The target is a MafI family immunity protein from Hafnia, or possibly one domain of it: MNIKYQEIENHLSSLLKALEQIFSSSEIAEVHEFIDYGEYGCALDTVMDIITDENKIINNYVLTKIINIYIIMDLDFDIARNKLSKYIIE

The starting binder was this nanobody, numbered sequentially along its chain: QVQLQESGGGLVQAGESLRLSCAASGGTSSLYSMGWFRQAPGKEREFVASIAVDRPEGYAMDFVKGRFTISRDNSKNTLYLQMNSLKPEDTAVYYCAAATGFGGGRRPDSYDYWGQGTQVTVSS

Backbone model:
């Protein structure tokens, strides 16, 4: 496995652990399935969609983990910050 | 530049099968993920299935899981969608899409390259 892909998987797993008290077990399993197929962009999209579609409330710790994944995947992390801004309790 | 061309669409009856093909050409060495989307009249493009180029199996959404199988022939740079047990609600234009780097996703804007689409029509 490419070392960069392993880094992405480790960050996604850490994010899912932080989400265990917020997401249902089926929502966690859906994200894990994309990770297992190597579809890291789909996994991240699924996290973002679950938060916004199910009106999940997150804290800054979870937000930071999401932003770090955007950064290591060379994605525009301002998209994540803007999209999640109304779902955060500081 | 990557170019994608779909083929294999057509008119079939419910319960029949079709196999869609997507030939990729150009600078394909940078591709990470390829996938299929579909767009029914009056609807937005819908993610159907994707496969990472370094994985033996691809992912398909629940609404088609067990009926559609995505696969890739790396030697021919060709993506396939085997569509079994077709239903009238599967009627749509099917698009091949490709993403570079760590790209890809469930959203159309996650893909850098698109084919022209192939029409699939399933009559009852």
């Amino acid at each position: 496995m490419n070392i960069k892909y392993q880094e992405i998987e480790n960050h996604l797993s850490s994010l899912l652990k932080a989400l265990e008290q917020i997401f249902s077990s089926s929502e966690i399993a859906e994200v894990h399935e994309f990770i297992d197929y190597g579809e890291y962009g789909c996994a991240l999209d699924t996290v973002m969609d679950i938060i916004t579609d199910e009106n999940k409330i997150i804290n800054n710790y979870v937000l930071t983990k999401i932003i770090n994944i955007y950064i290591i995947m060379d994605l525009d992390f301002d998209i994540a910050r803007n999209k999640l801004s109304k779902y955060i309790i500081e | 530049q990557v170019q994608l061309q779909e083929s294999g669409g057509g008119l079939v009856q419910a319960g029949e099968s079709l196999r869609l093909s997507c030939a990729a050409s150009g600078g394909t060495s940078s591709l990470y993920s390829m996938g299929w989307f579909r767009q029914a009249p009056g609807k937005e493009r819908e993610f159907v299935a994707s496969i990472a180029v370094d994985r033996p199996e691809g992912y398909a959404m629940d609404f088609v899981k067990g009926r559609f199988t995505i696969s890739r022939d790396n030697s021919k740079n060709t993506l396939y969608l085997q569509m079994n047990s077709l239903k009238p609600e599967d009627t749509a234009v099917y698009y091949c899409a490709a993403a570079t780097g760590f790209g890809g996703g469930r959203r159309p804007d996650s893909y850098d390259y698109w084919g022209q689409g192939t029409q699939v029509t399933v009559s009852s």

All structures and binding effects described here were predicted by computation, not measured.

## Round 1: S50D

The first substitution was S50->D in the binder's CDR2, where serine hydrogen-bonded to target E39. It was predicted to bind far worse than the starting design, which remained the baseline, our best design so far. No reliable pose emerged, probably because aspartate set one negative charge against another.

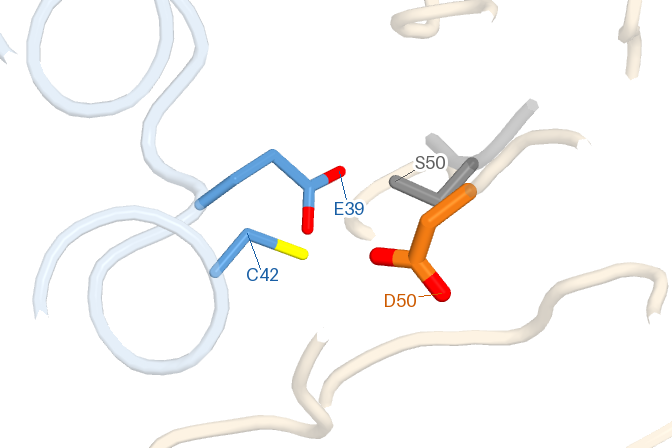
S50->D on the earlier pose's target site, near E39 and C42, with the old side chain gray, the new one orange and target residues blue. In every panel, a dashed line is a polar contact in that particular model; the discussion ignores those that don't recur across predictions.

## Round 2: S50A + R106K

S50->A + R106->K revisited that serine and changed a CDR3 arginine, which formed a salt bridge with target E30, lay against F34, C42 and D45, and hydrogen-bonded to D45 and T46. The predicted verdict was an improved binder, and this became the baseline.

A50 rested against E39. K106 kept the hydrogen bonds and packing but traded E30 for D49, while binder R107 lost its salt bridge to D45. Lysine may fit this acidic patch better, though neither substitution was tested alone.

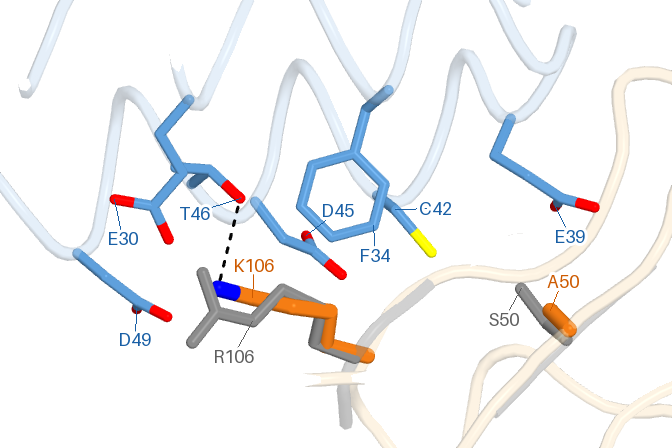
S50->A + R106->K, with target E30, E39, D45, T46 and D49.

## Round 3: Y32L

Y32->L replaced a CDR1 tyrosine that touched target Y5 and G38 and hydrogen-bonded to the G38 backbone. With leucine there, predicted affinity was lower. Only the Y5 contact survived, suggesting that a purely hydrophobic side chain did half the job.

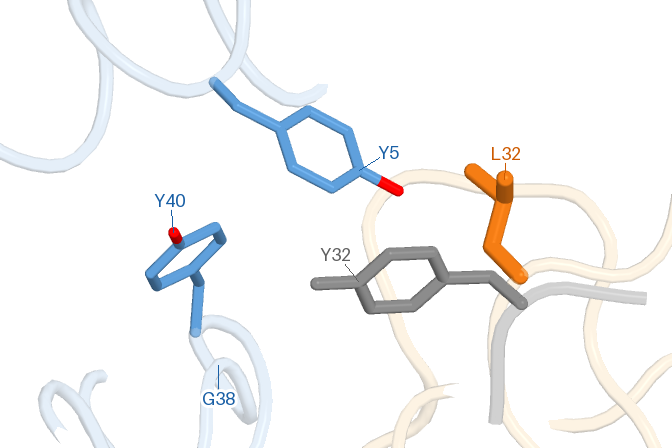
Y32->L, with target Y5, G38 and Y40.

## Round 4: G58F

G58->F changed a CDR2 glycine that just grazed target Y37. The result was modelled as a far looser binder than the baseline. The ring did meet Y37, and other contacts appeared, but binder A50, Y59 and K106 lost E39, E33 and D49 respectively. The added bulk apparently shifted the fit.

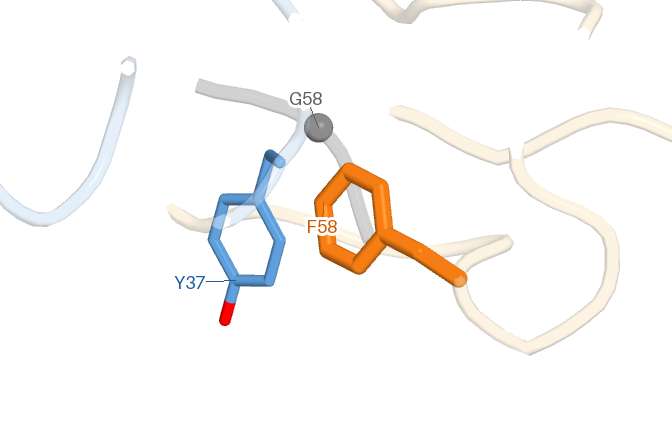
G58->F beside target Y37, with the old binder laid onto the new pose.

## Round 5: R55Y + R107N

R55->Y + R107->N removed two arginines. R55, in CDR2, formed a salt bridge with target E9, hydrogen-bonded to Y40 and the D36 backbone, and leaned on Y37 and G38. R107, in CDR3, sat near the target's like-charged K83.

Predicted binding deteriorated sharply, with no dependable pose. Losing R55's polar network was the likelier cause, although the pairing left that unproven.

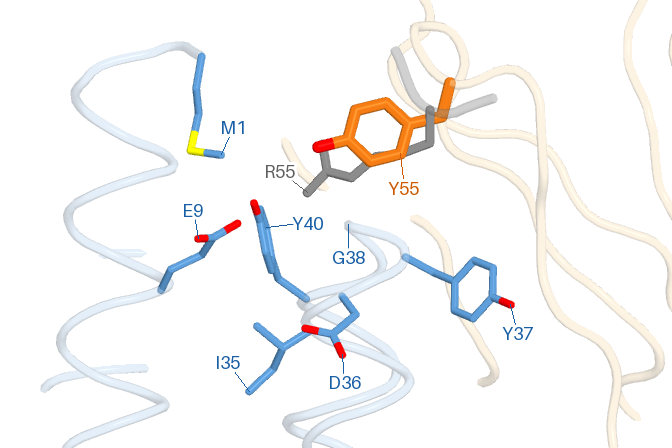
R55->Y laid onto the earlier pose, with target E9, D36, Y37 and Y40.

## Round 6: S33D + R55Q

S33->D + R55->Q changed the same R55, along with a CDR1 serine that hydrogen-bonded to target E39. In the model, this seemed a much weaker binder and had no trustworthy placement. Either change could have been responsible: aspartate may repel E39, and glutamine cannot form a salt bridge with E9.

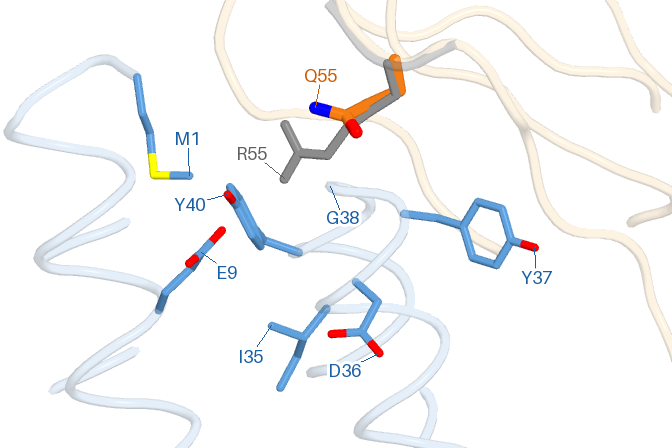
R55->Q laid onto the earlier pose, with target E9, D36, Y37 and Y40.

## Round 7: Y32M + A52D

Y32->M + A52->D altered the tyrosine at target Y5 and G38, and a CDR2 alanine whose backbone hydrogen-bonded to E39. Afterwards, the target was expected to be bound far worse than by the baseline, and the complex could not be modelled with confidence. Methionine lacks tyrosine's hydrogen-bond donor and aspartate put another acid near E39, so both were suspects.

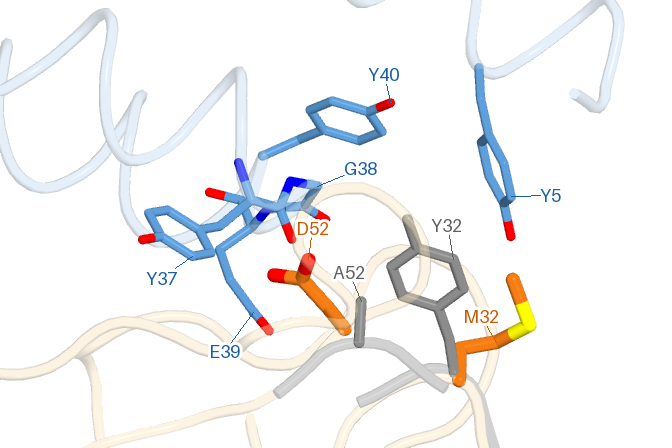
Y32->M + A52->D laid onto the earlier pose, with target Y5, G38 and E39.

## Round 8: Y32R

Y32->R again replaced the tyrosine that contacted target Y5 and bonded to the G38 backbone. The computed verdict was an improved binder, which became the baseline.

Arginine kept both interactions, plausibly because it combines a long stem for packing with a hydrogen-bonding tip. Its charge may also suit this acidic target. Elsewhere, binder F102 reached I72, while S33 lost its bond to E39 and K106 its salt bridge to D49.

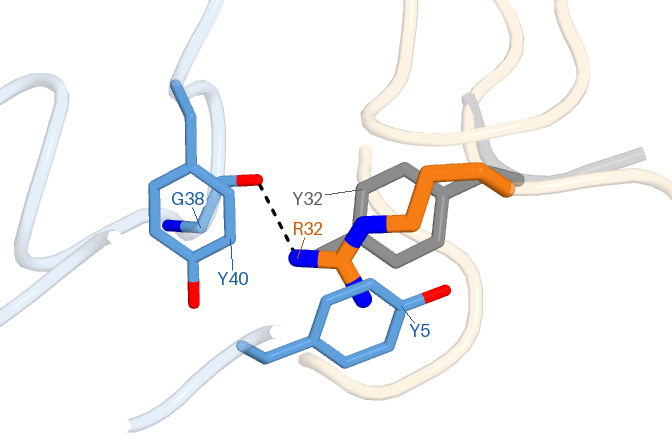
Y32->R, with target Y5, G38 and Y40.

## Round 9: F102Y

F102->Y added a hydroxyl to the CDR3 ring nestled among target K4, Y5, I8, I72 and M73. Predicted affinity was essentially unchanged, so the baseline kept phenylalanine. Tyrosine held all those contacts except I72, while binder S33 regained E39 and E57 met Y37. The ring seemed to matter more than the hydroxyl.

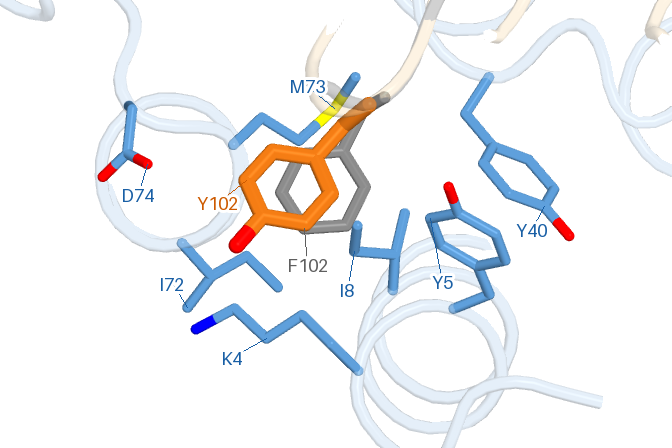
F102->Y, with target K4, Y5, I8, I72 and M73.

## Round 10: A52Q

A52->Q enlarged the alanine that sat against target G38 and bonded to E39 through its backbone. This gave a looser binder in the prediction. Glutamine touched both residues and hydrogen-bonded to E39, but the backbone bond was gone, as were binder R32's bond to G38 and F102's contact with I72. A longer side chain probably crowded this target loop.

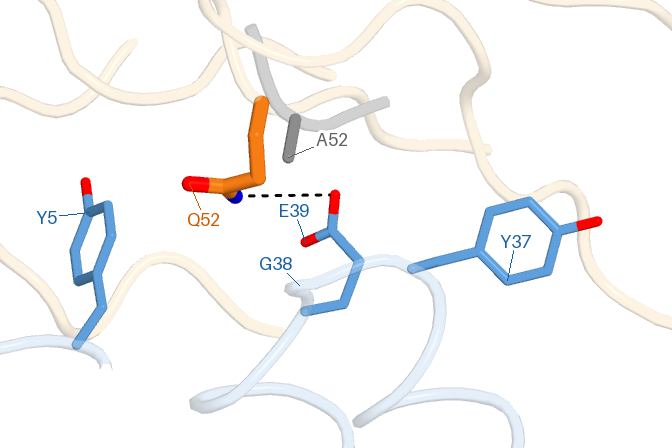
A52->Q, with target Y5, Y37, G38 and E39.

## Round 11: Y59T + G104Q

Y59->T + G104->Q changed a CDR2 tyrosine lying across target E33, F34 and Y37, and a CDR3 glycine that skimmed E39, G41 and C42. Computed binding deteriorated greatly.

T59 kept only Y37, and Q104 made little contact. Binder M61 moved against E33, F34 and Y37, but R32 lost its bond to G38 and R55 its salt bridge to E9. A missing ring, added bulk at 104, or both may have displaced the binder.

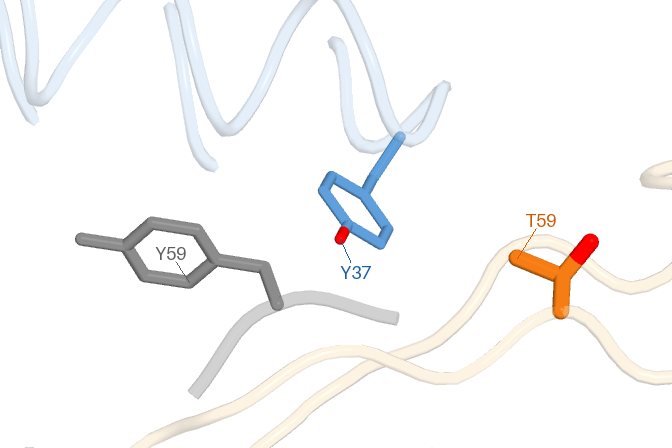
Y59->T beside target Y37, with the old binder laid onto the new pose.

## Round 12: S33G + P56K

S33->G + P56->K replaced a serine that by then only brushed target E39, and a CDR2 proline with no lasting target contact. Modelled in the complex, the variant seemed a stronger binder, and it became the baseline.

Neither new residue touched the target consistently, and binder A52 and G101 lost contacts with G38 and Y5 respectively. The contacts did not explain the gain, though loop flexibility or added positive charge might have contributed.

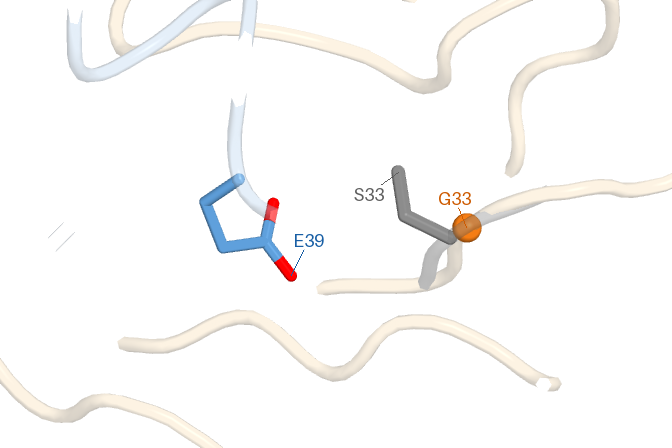
S33->G, with target E39.

## Round 13: G104N

G104->N changed only the glycine skimming target E39, G41 and C42. Following this substitution, predicted binding was worse than the baseline's. Asparagine made no firmer contact, and three binder residues lost partners: R32 its bond to G38, R55 its salt bridge to E9, and F102 its packing against Y40. Glycine's small size or backbone freedom probably helped the binder seat itself.

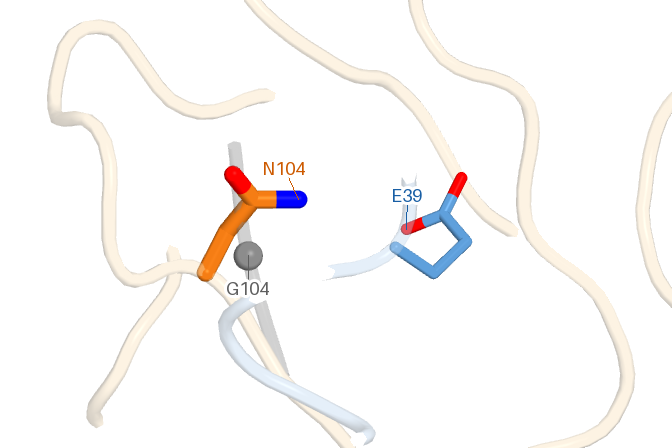
G104->N, with target E39.

## Round 14: Y59S + F102L

Y59->S + F102->L removed two rings, the first covering target E33, F34 and Y37, the second contacting K4, Y5, I8, Y40, I72 and M73. The predicted verdict was a severely impaired binder, without a credible pose. The smaller side chains presumably left both patches poorly covered, though their shares of the loss were unknown.

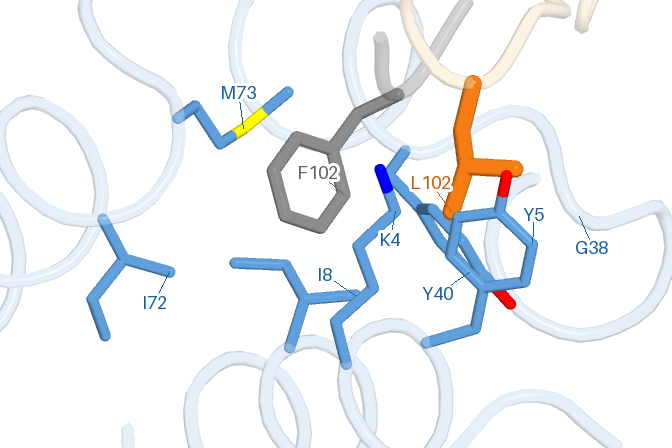
F102->L laid onto the earlier pose, with target Y5, I8, Y40, I72 and M73.

## Round 15: A50S + K106R

A50->S + K106->R restored two starting residues. A50 hardly touched target E39, while K106 lay against F34, C42, D45 and T46 and hydrogen-bonded to the last two. With the originals back, computed affinity was lower.

Serine regained its bond to E39, and arginine kept lysine's contacts except the packing on T46. This agreed with round 2, and showed that an extra hydrogen bond need not improve a prediction.

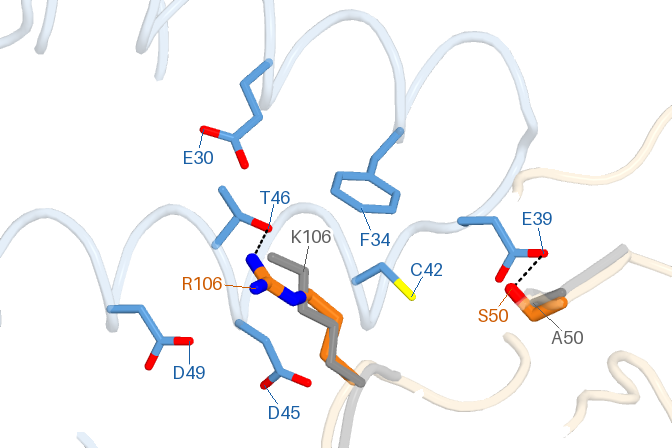
A50->S + K106->R, with target F34, E39, C42, D45 and T46.

## Round 16: G58R + R107N

G58->R + R107->N changed residues that only grazed target Y37 and D45 respectively. The variant was predicted to be a far looser binder, and no convincing pose was found. Bulk at 58 was a plausible cause, given round 4, but losing a positive charge near D45 could also have mattered.

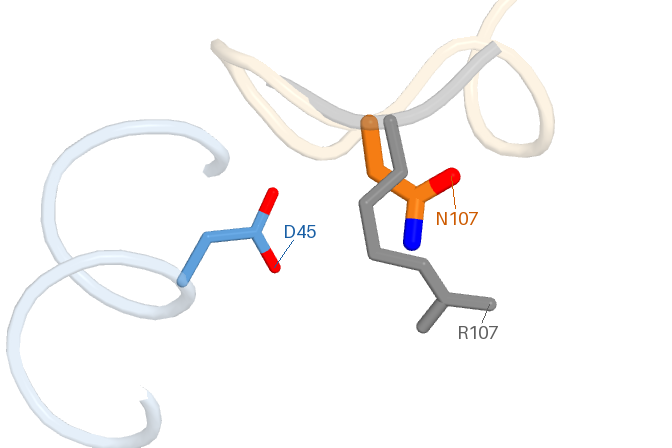
R107->N laid onto the earlier pose, with target D45.

## Round 17: A52T + R55P

A52->T + R55->P altered the alanine whose backbone held target E39, and the arginine engaging E9, D36, Y37 and Y40. Modelled binding deteriorated sharply, leaving the pose uncertain. Proline cannot reproduce arginine's polar bonds and may have distorted CDR2, while branched threonine may have crowded the target loop.

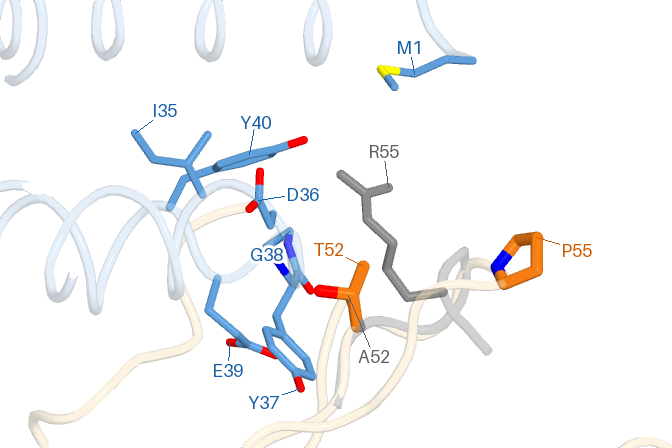
A52->T + R55->P laid onto the earlier pose, with target D36, Y37, E39 and Y40.

## Round 18: Y59F + G104A

Y59->F + G104->A took the hydroxyl from the ring on target E33, F34 and Y37, and added a methyl to the glycine near E39, G41 and C42. The modelled variant seemed a weaker binder.

F59 kept the ring's contacts, and A104 still made little contact. Binder R32, R55 and F102 lost the same interactions as in round 13, which pointed to position 104 without clearing Y59->F.

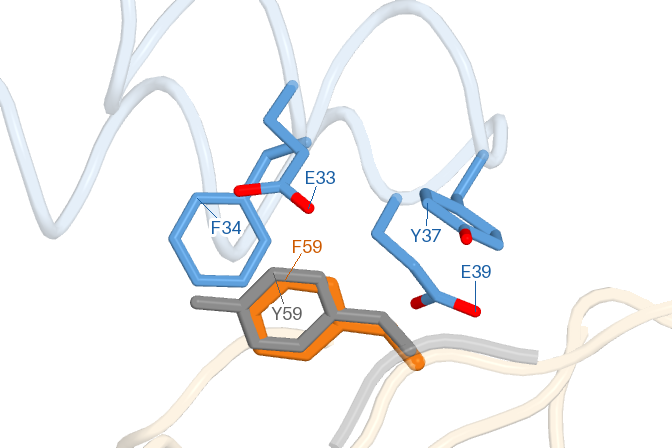
Y59->F, with target E33, F34, Y37 and E39.

## What the predictions favor

The best design came from round 12 and carried Y32->R + S33->G + S50->A + P56->K + R106->K. It was predicted to bind far better than the start, with a confidently modelled interface.

Its sequence was: QVQLQESGGGLVQAGESLRLSCAASGGTSSLRGMGWFRQAPGKEREFVAAIAVDRKEGYAMDFVKGRFTISRDNSKNTLYLQMNSLKPEDTAVYYCAAATGFGGGKRPDSYDYWGQGTQVTVSS

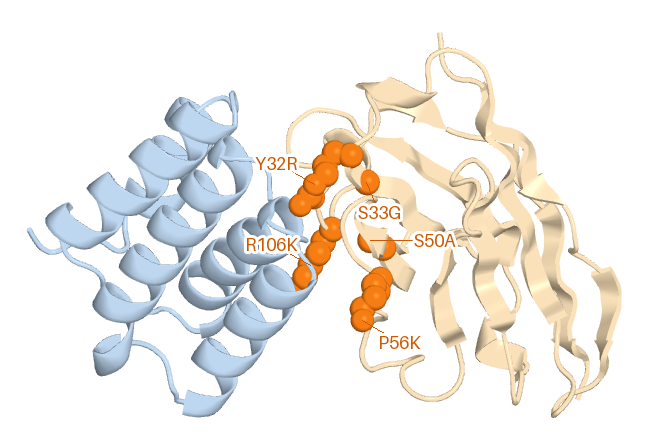
The whole final complex, with the target pale blue, the binder pale orange and side chains that differ from the start as orange spheres.

The predictions favored a binder that gripped the target's G38–E39 loop and the helices around it. Binder position 32 did best with arginine, which could both pack on Y5 and bond to the G38 backbone. The backbones of I51 and A52 held E39, and the best design had small residues nearby at 33, 50 and 52.

Positive side chains suited the acidic rim. Binder R55 engaged E9, D36 and Y40, and K106, favored together with A50, engaged D45 and T46. In the framework, K65 paired with E33 and F47 rested on C42, though neither was varied. Rings covered two patches: phenylalanine or tyrosine at 102 around target Y5, I8 and M73, and tyrosine at 59 over F34 and Y37.

The predictions argued against acids near target E39, a purely hydrophobic residue at binder position 32, and anything larger than glycine at 58 or 104. They also disfavored replacing R55 or removing either ring, although that evidence came only from paired substitutions.